# Fitting a minibinder to an ATP-binding cassette domain

This site asks one small protein to cover exposed aromatic and aliphatic side chains while accommodating the polar loop backbone that runs between them. The target is an ATP-binding cassette domain-containing protein from Acidobacteriota, and the binder is a helical miniprotein of 84 residues. Every complex here is a model, and every binding outcome is computed rather than measured.

Target sequence: MSEPLLHEHITAKLDSITIDVTVALRSPWTVLFGPSGSGKSTILRSIAGLRGGPPAWKRHIPLASQKAALFPHMSVKANLEFGRELPTGDSKREQELHAERFQDLVRLFRIGDLLGRYPAQLSGGQAQRVSVARALMPRYSRLVLLDEPFTGLEQALRDELLLALKQWTREHRLPVLSVTHDVTEALLLEAEVIKLHEGRIVAQGPAQEVLAEERLQLLRSLDGSRTFTL

Starting binder: MDYSKMSLEELLEKGYELMLESIYVPDWKEFFRKKLKPVLLEAAKQVDPDLGEKVAKFEPKDGDELLKIYNEVSNKVVKKLENQ

Predicted structure:
Amino acid sequence: MSEPLLHEHITAKLDSITIDVTVALRSPWTVLFGPSGSGKSTILRSIAGLRGGPPAWKRHIPLASQKAALFPHMSVKANLEFGRELPTGDSKREQELHAERFQDLVRLFRIGDLLGRYPAQLSGGQAQRVSVARALMPRYSRLVLLDEPFTGLEQALRDELLLALKQWTREHRLPVLSVTHDVTEALLLEAEVIKLHEGRIVAQGPAQEVLAEERLQLLRSLDGSRTFTL
Amino acid sequence: MDYSKMSLEELLEKGYELMLESIYVPDWKEFFRKKLKPVLLEAAKQVDPDLGEKVAKFEPKDGDELLKIYNEVSNKVVKKLENQ
């Protein structure tokens, strides 16, 4: 019997809602789904250690926040190499593994031409790609947290990166908890979905089951754009 | 503040918190000199006197140099903690 990848009870009081959830992750990729203001980002930050509990550096759970928090005085390369859990010690093998991961992520997120730039020289989409790549640099993470990744990108590129990332994280056996309010993103990933409403979990399971009503509403909206001839 | 009374784990945690704080400060060089350097210096002194002397004389020209010294100190601290 395997234990869950994460099992945490999270409480928080916000202006308009009280968050009271028990998050249990058992799948390689889980999507926390809900409307704006449902508590998604607060839950993510709590899991990351940014709202109390064990401190962030002890949790080994990096977070790529919705607004990229890049060091403005460091190059993109230096931002990627910032890692609180990565030993950069004398081991030749560890240095080789770090270099391989760096090159893989640079290629995956198409940021090679950006490495010498500073955050002020990046578009929002470029900064988001760098932020996600940085969260993946640690080699010993328990889980990675992605808060609405790639929202600044065109949908076709976003979908391409999400699928490539799904494959990459599965290959590296790195569990993911991501946040979105986009039904198509959750369905594209074929993820397990935790559905939030007003600070509570109202459903959890396969995306096709949990989001069935939202999927039907999306399909009806697309059909409703057609003109019916009398 | 007297960092000589802090353990290596506490110094490591404080250094990490200060690095994250540096994202939001208008003058990162002054922030390094006044807040981050004293923490890194004490940590360096506790793990390697030669590294302590290096940190004491260190004036980063850019953020990339800041990252290098931060990582050098932090990695030595982690290695010492792992050997305990």
């Amino acid at each position: 019997m395997s234990e869950p990848l994460l099992h945490e009870h999270i409480t928080a009081k916000l202006d308009s809602i009280t968050i009271d959830v028990t998050v249990a992750l058992r799948s390689p990729w889980t999507v926390l789904f809900g409307p704006s203001g449902s508590g998604k980002s607060t839950i993510l930050r709590s899991i990351a250690g940014l709202r109390g509990g064990p401190p962030a550096w002890k949790r080994h759970i990096p977070l790529a926040s919705q607004k990229a928090a890049l060091f403005p005085h460091m190059s993109v390369k230096a931002n990627l190499e910032f890692g609180r859990e990565l030993p950069t010690g004398d081991s030749k093998r560890e240095q080789e593994l770090h270099a391989e991961r760096f090159q893989d992520l640079v290629r995956l997120f198409r940021i090679g031409d950006l490495l010498g730039r500073y955050p002020a020289q990046l578009s929002g989409g470029q900064a988001q790609r760098v932020s996600v790549a940085r969260a993946l640099m640690p080699r010993y993470s328990r889980l990675v947290l992605l808060d609405e990744p790639f929202t600044g990108l065109e949908q076709a590129l976003r979908d391409e990166l999400l699928l490539a990332l799904k494959q990459w994280t599965r290959e590296h056996r790195l569990p993911v908890l991501s946040v979105t309010h986009d039904v198509t993103e959750a369905l594209l990933l074929e993820a397990e979905v935790i559905k939030l409403h007003e600070g509570r979990i109202v459903a959890q399971g396969p995306a096709q089951e949990v989001l069935a009503e939202e999927r039907l509403q999306l399909l009806r909206s697309l059909d409703g754009s057609r003109t019916f001839t009398l | 503040m007297d960092y000589s009374k802090m353990s290596l784990e506490e110094l490591l945690e404080k250094g990490y918190e200060l690095m994250l704080e540096s994202i939001y400060v208008p003058d990162w060089k002054e922030f390094f000199r006044k807040k981050l350097k004293p923490v890194l210096l004490e940590a360096a002194k506790q793990v390697d006197p030669d590294l302590g002397e290096k940190v004491a004389k260190f004036e980063p020209k850019d953020g990339d140099e800041l990252l290098k010294i931060y990582n050098e100190v932090s990695n030595k601290v982690v290695k010492k903690l792992e050997n305990q």

Each candidate is made from the working design, the best binder so far, and compared with it. Edited positions belong to the binder, and target residues are labelled as such.

## Helices 1 and 4 against the target

Candidate 1 changes E to D at position 13 and L to M at position 66. E13, on helix 1, rests against target P55 and W57, while L66, on helix 4, grazes target H73 and M74. The interface is predicted to become neither stronger nor weaker, so neither edit is kept. D13 trades packing for a hydrogen bond to target W57 and M66 settles against target H73, apparently with little net effect.

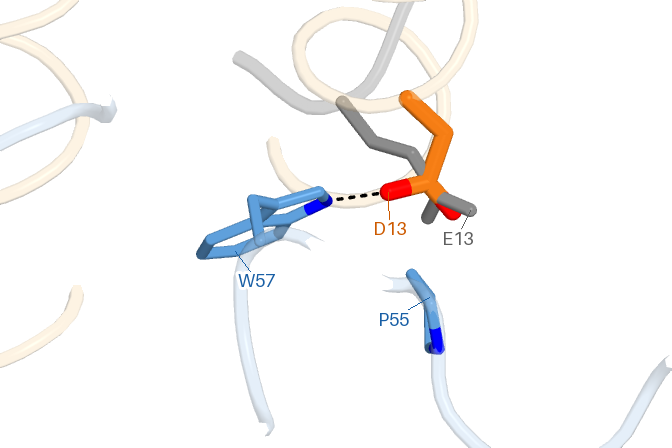
E to D at position 13 beside target P55 and W57, with the old side chain gray, the new one orange and target residues blue. Throughout, dashed lines are the polar contacts of just the one model drawn; the discussion ignores those that don't recur across predictions.

Candidate 2 changes L to N at position 67 and L to I at position 81, both on helix 4. L67 contacts target M74, A78, E81 and F82; L81 has no lasting partner. The binder is expected to bind more tightly, and this becomes the working design. N67 hydrogen-bonds to the backbone of target A78, and I81 reaches target W57. Binder M19 also gains target F71, and binder N71 bonds to the backbone of target E81. Either edit could account for the gain.

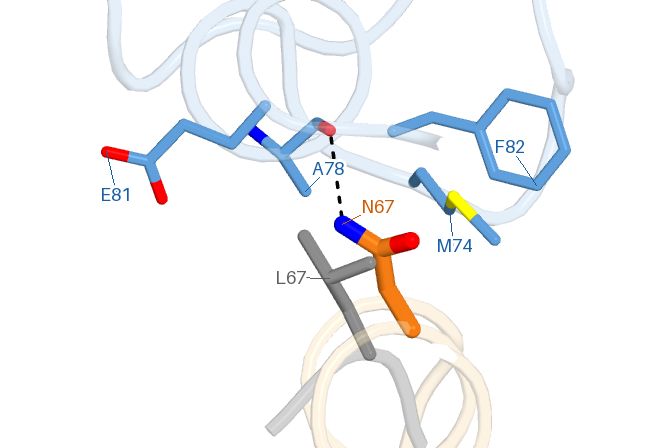
L to N at position 67 among target M74, A78, E81 and F82.

Candidate 3 changes D to I at position 64, N to Y at position 67 and I to S at position 81. D64 hydrogen-bonds to target S75 and N67 to target A78, while I81 touches target W57. Predicted affinity drops sharply. The model cannot place the binder reliably, perhaps because bulky groups replace two compact hydrogen-bonding side chains.

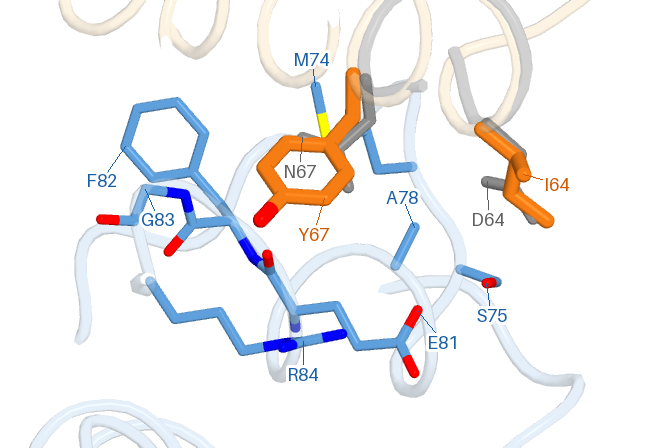
N to Y at position 67 and D to I at position 64, laid onto the earlier pose near target S75, A78 and F82.

Candidate 4 changes Y to H at position 16 and S to D at position 22, both on helix 1. Y16 lies against target A56 and F82; S22 skims target F71 and H73. Modelled affinity is far lower than the working design's. D22 gains a hydrogen bond to target H73, but H16 holds no persistent contact, suggesting that its smaller, more polar ring cannot cover the same patch.

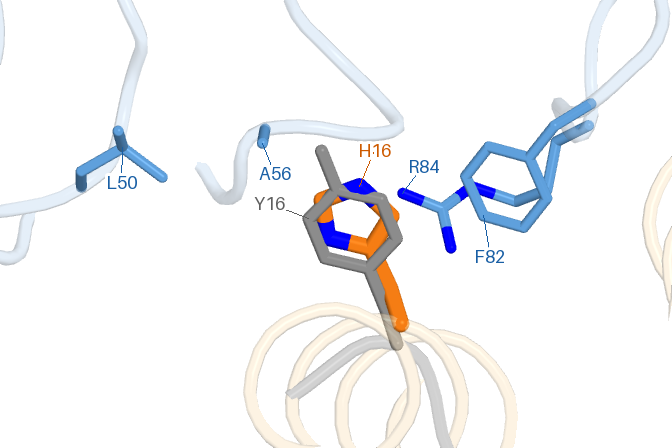
Y to H at position 16 near target A56, F82 and R84.

Candidate 5 changes E to D at position 9, Y to H at position 24 and N to S at position 67. E9 touches target W57, Y24 brushes target A69, and N67 contacts target M74, A78 and F82. The computed interface becomes weaker. D9 retains its contact and H24 has none. S67 keeps the backbone hydrogen bond but lies only against target M74, so lost packing may contribute.

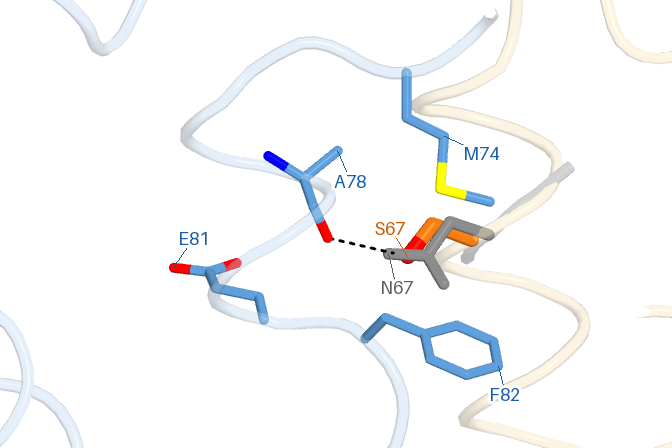
N to S at position 67 beside target M74, A78 and F82.

Candidate 6 changes Y to R at position 24, G to K at position 63 and Y to E at position 70. Y24 sits at the edge of target A69, G63 shares a backbone hydrogen bond with target H73, and Y70 leans on target F82. The binder is expected to bind far less tightly. No dependable arrangement emerges; lysine may crowd the close backbone approach, and glutamate may suit the aromatic surface poorly.

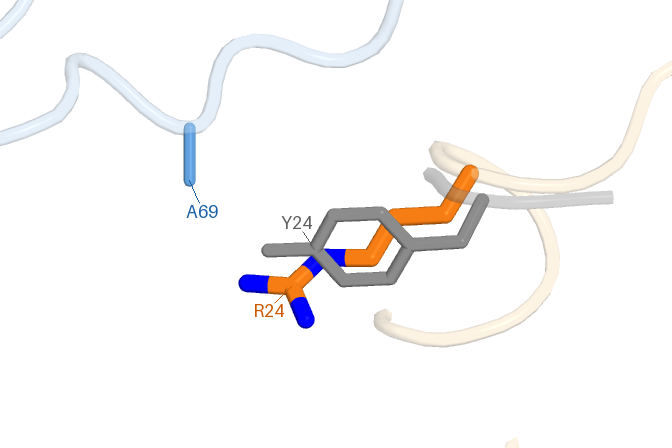
Y to R at position 24 near target A69.

Candidate 7 changes M to Q at position 19, Y to F at position 24 and Y to E at position 70. M19 contacts target F71 and F82, Y24 grazes target A69, and Y70 also covers target F82. Predicted affinity falls steeply. The binder's placement is again uncertain, plausibly because two partners of target F82 become much more polar.

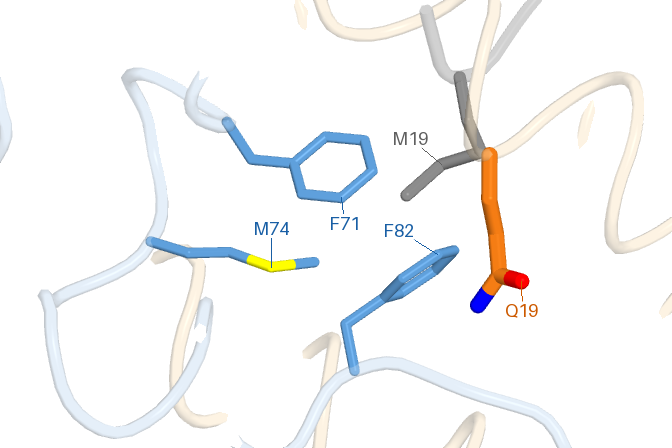
M to Q at position 19 near target F71, M74 and F82.

## The target loops around L86 and A69

Candidate 8, still built on candidate 2, changes D to T at position 62, N to F at position 71 and S to M at position 74. D62, in a loop, skims target H73. N71 hydrogen-bonds to the backbone of target E81 and G83 and touches target L86, while S74 has no regular partner. Modelled affinity is higher, and all three edits enter the working design. Binder F71 lies across target F82, R84 and L86, whereas T62 and M74 make only glancing contact. Burying the ring may outweigh the lost hydrogen bonds, though binder E9 also gains a salt bridge to target K58, and binder N75 a bond to the backbone of target T88.

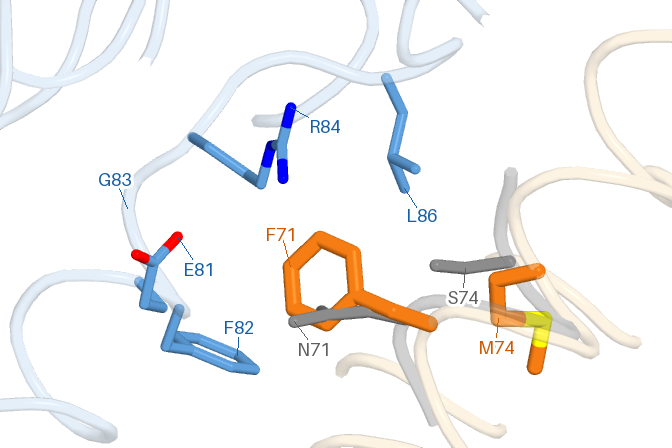
N to F at position 71 and S to M at position 74 beside target F82, R84 and L86.

Candidate 9 changes F to W at position 71 and K to A at position 79. Binder F71 covers target F82, R84 and L86. K79 touches target P87, bonds to the backbone of target T88 and forms a salt bridge with target D90. The interface is predicted to become much weaker. W71 keeps the same neighbours while A79 loses them all, making the missing lysine the likelier cause, although the larger ring may contribute.

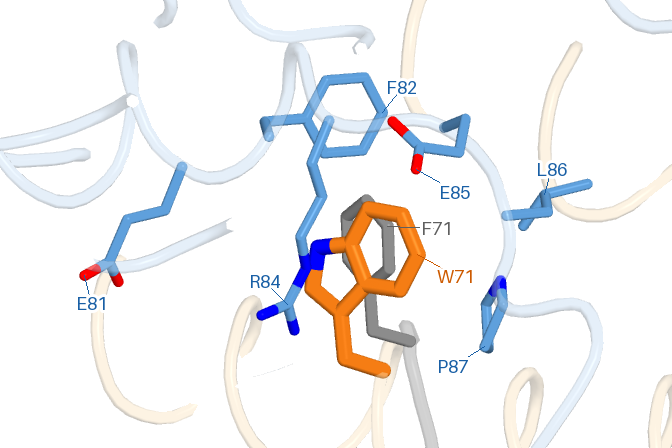
F to W at position 71 beside target F82, R84 and L86.

Candidate 10 changes I to M at position 23 and F to N at position 71. I23, on helix 1, nestles against target A69, L70 and F71, and binder F71 spans target F82, R84 and L86. The binder is expected to bind less tightly. M23 loses target L70. N71 recovers its backbone bonds, but the ring's packing and the bonds from binder N75 to target T88 disappear, so both loops are probably held less well.

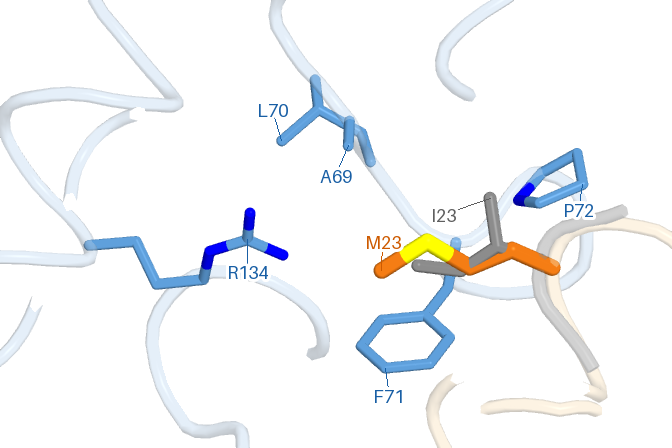
I to M at position 23 beside target A69, L70 and F71.

Candidate 11 changes I to S at position 23, W to N at position 28 and N to V at position 75. I23 covers target A69 through F71, W28 on helix 2 meets target H73, and N75 hydrogen-bonds to target T88. Predicted affinity goes far down. The model finds no convincing fit, possibly because nonpolar surface and hydrogen-bonding groups vanish together.

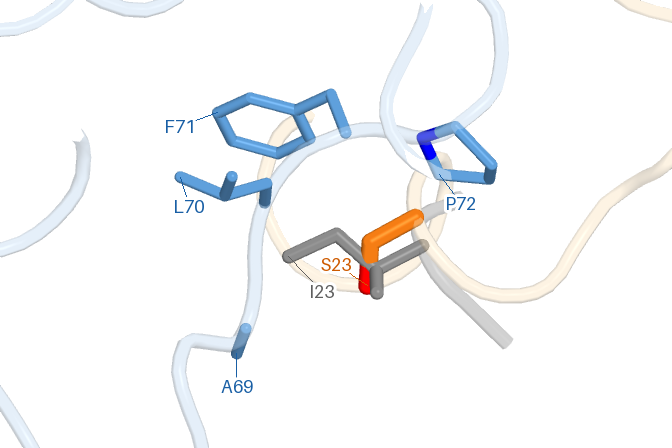
I to S at position 23 near target A69, L70 and F71.

Candidate 12 changes Y to L at position 70 and N to H at position 75. Y70 contacts target F82, and N75 holds target P87 and T88. Computed affinity is much lower than the working design's. L70 merely brushes target M74, and binder Y16 and F71 also lose target F82. H75 bonds to the backbone of target T88 but not its side chain. Uncovering target F82 is a plausible main cost.

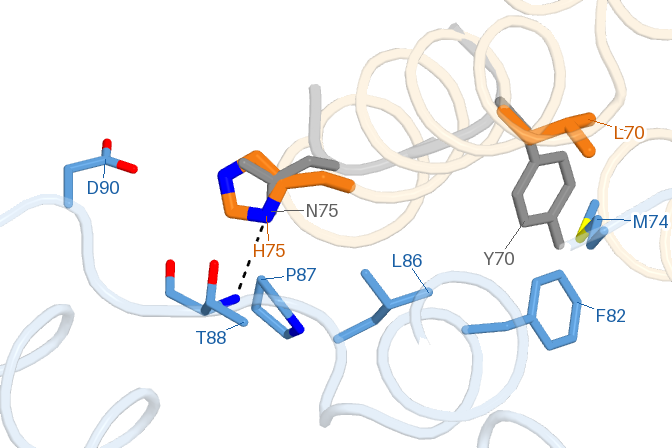
N to H at position 75 and Y to L at position 70 near target F82, P87 and T88.

Candidate 13 changes Y to D at position 16, I to K at position 23 and V to A at position 78. Y16 meets target A56 and F82, I23 target A69 through F71, and V78 target W57, L86 and P87. The predicted interface becomes far weaker. No trustworthy complex results, consistent with the cost of putting charges against nonpolar patches.

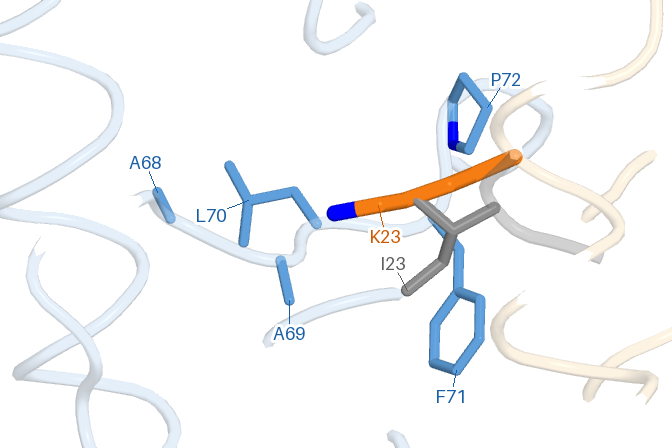
I to K at position 23 near target A69, L70 and F71.

## The ends of the binder helices

Candidate 14 changes E to L at position 13, W to H at position 28 and N to V at position 75. E13 touches target P55, W28 target H73, and N75 target P87 and T88. The binder is expected to bind much less tightly. L13 and H28 keep their partners, but valine's side chain cannot hydrogen-bond to target T88, and binder K79 and E82 lose target P87. This suggests a loosened grip on that loop.

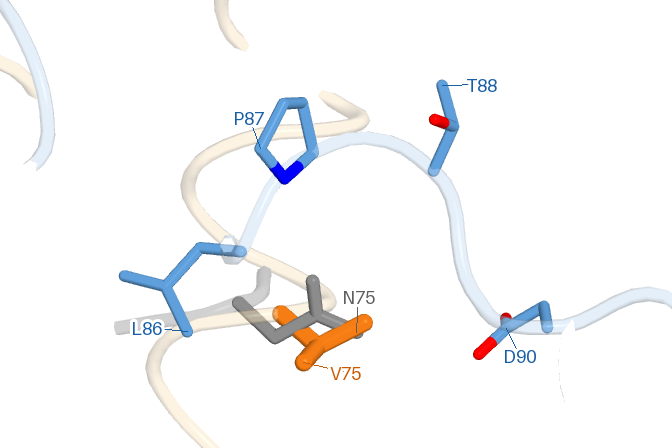
N to V at position 75 near target P87, T88 and D90.

Candidate 15 changes I to V at position 23 and E to D at position 82. I23 contacts target A69 through F71, and E82 rests on target P87. Predicted affinity goes down. V23 keeps the same partners, while D82 hardly reaches target P87. Each side chain is one carbon smaller, which may loosen packing.

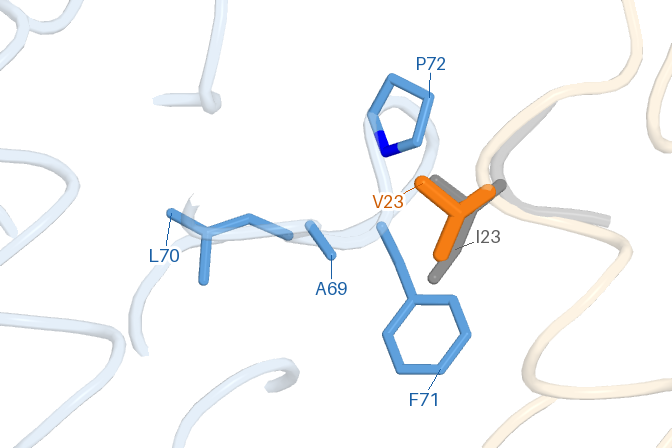
I to V at position 23 beside target A69, L70 and F71.

Candidate 16 changes E to S at position 9, V to T at position 78 and K to R at position 79. E9 pairs with target K58, V78 touches target W57, L86 and P87, and K79 engages target P87, T88 and D90. Modelled affinity is similar, so the working design stands. S9 loses the salt bridge and T78 loses target W57, but R79 reproduces the lysine's contacts, probably because it too is long and positive.

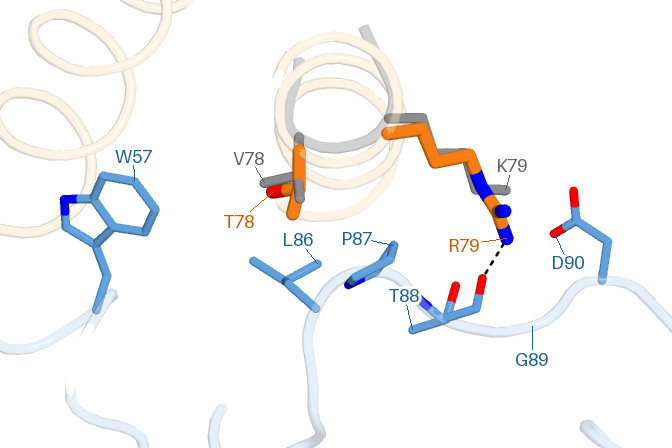
K to R at position 79 and V to T at position 78 near target W57, P87, T88 and D90.

Candidate 17 changes I to V at position 23 and F to Y at position 71. I23 sits against target A69 through F71, and binder F71 against target F82, R84 and L86. The interface is predicted to weaken. Both replacements keep these partners, and Y71 adds hydrogen bonds to the backbone of target F82 and R84. The contacts do not explain the decline, though V23 also appears in candidate 15.

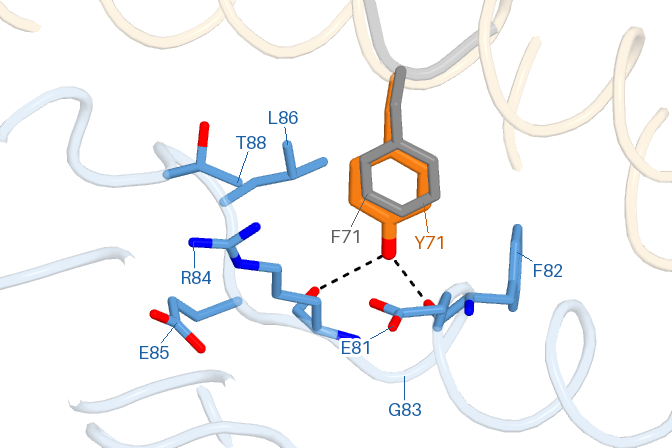
F to Y at position 71 beside target F82, R84 and L86.

## The whole interface

The best design is candidate 8, predicted to bind far better than the start. It carries N67 and I81 from candidate 2, together with T62, F71 and M74.

Final binder: MDYSKMSLEELLEKGYELMLESIYVPDWKEFFRKKLKPVLLEAAKQVDPDLGEKVAKFEPKTGDELNKIYFEVMNKVVKKIENQ

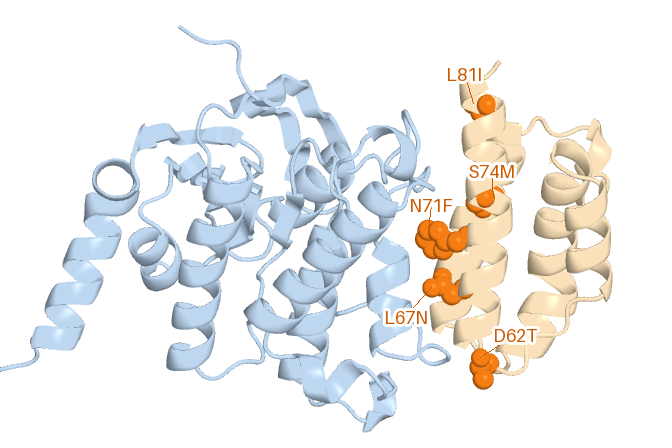
The final complex, with the target pale blue, the binder pale orange and side chains that differ from the start as orange spheres.

Every candidate combines edits, so preferences at single positions remain inferences. The predictions favor aromatic and nonpolar cover for target F82, supplied by binder Y16, M19, Y70 and F71, with isoleucine at position 23 against target A69 through F71. Beside this core, they favor compact hydrogen-bonding residues: binder G63, D64 and N67 facing target H73, S75 and A78. Along target P87 through D90, they favor asparagine at position 75 and a long positive side chain, lysine or arginine, at position 79.

Binder positions 9, 13 and 66 appear more tolerant. The predictions disfavor charges on the nonpolar patches, bulky replacements at positions 63, 64 and 67, smaller side chains at 16, 23 and 70, and edits that remove the hydrogen bonds to target T88.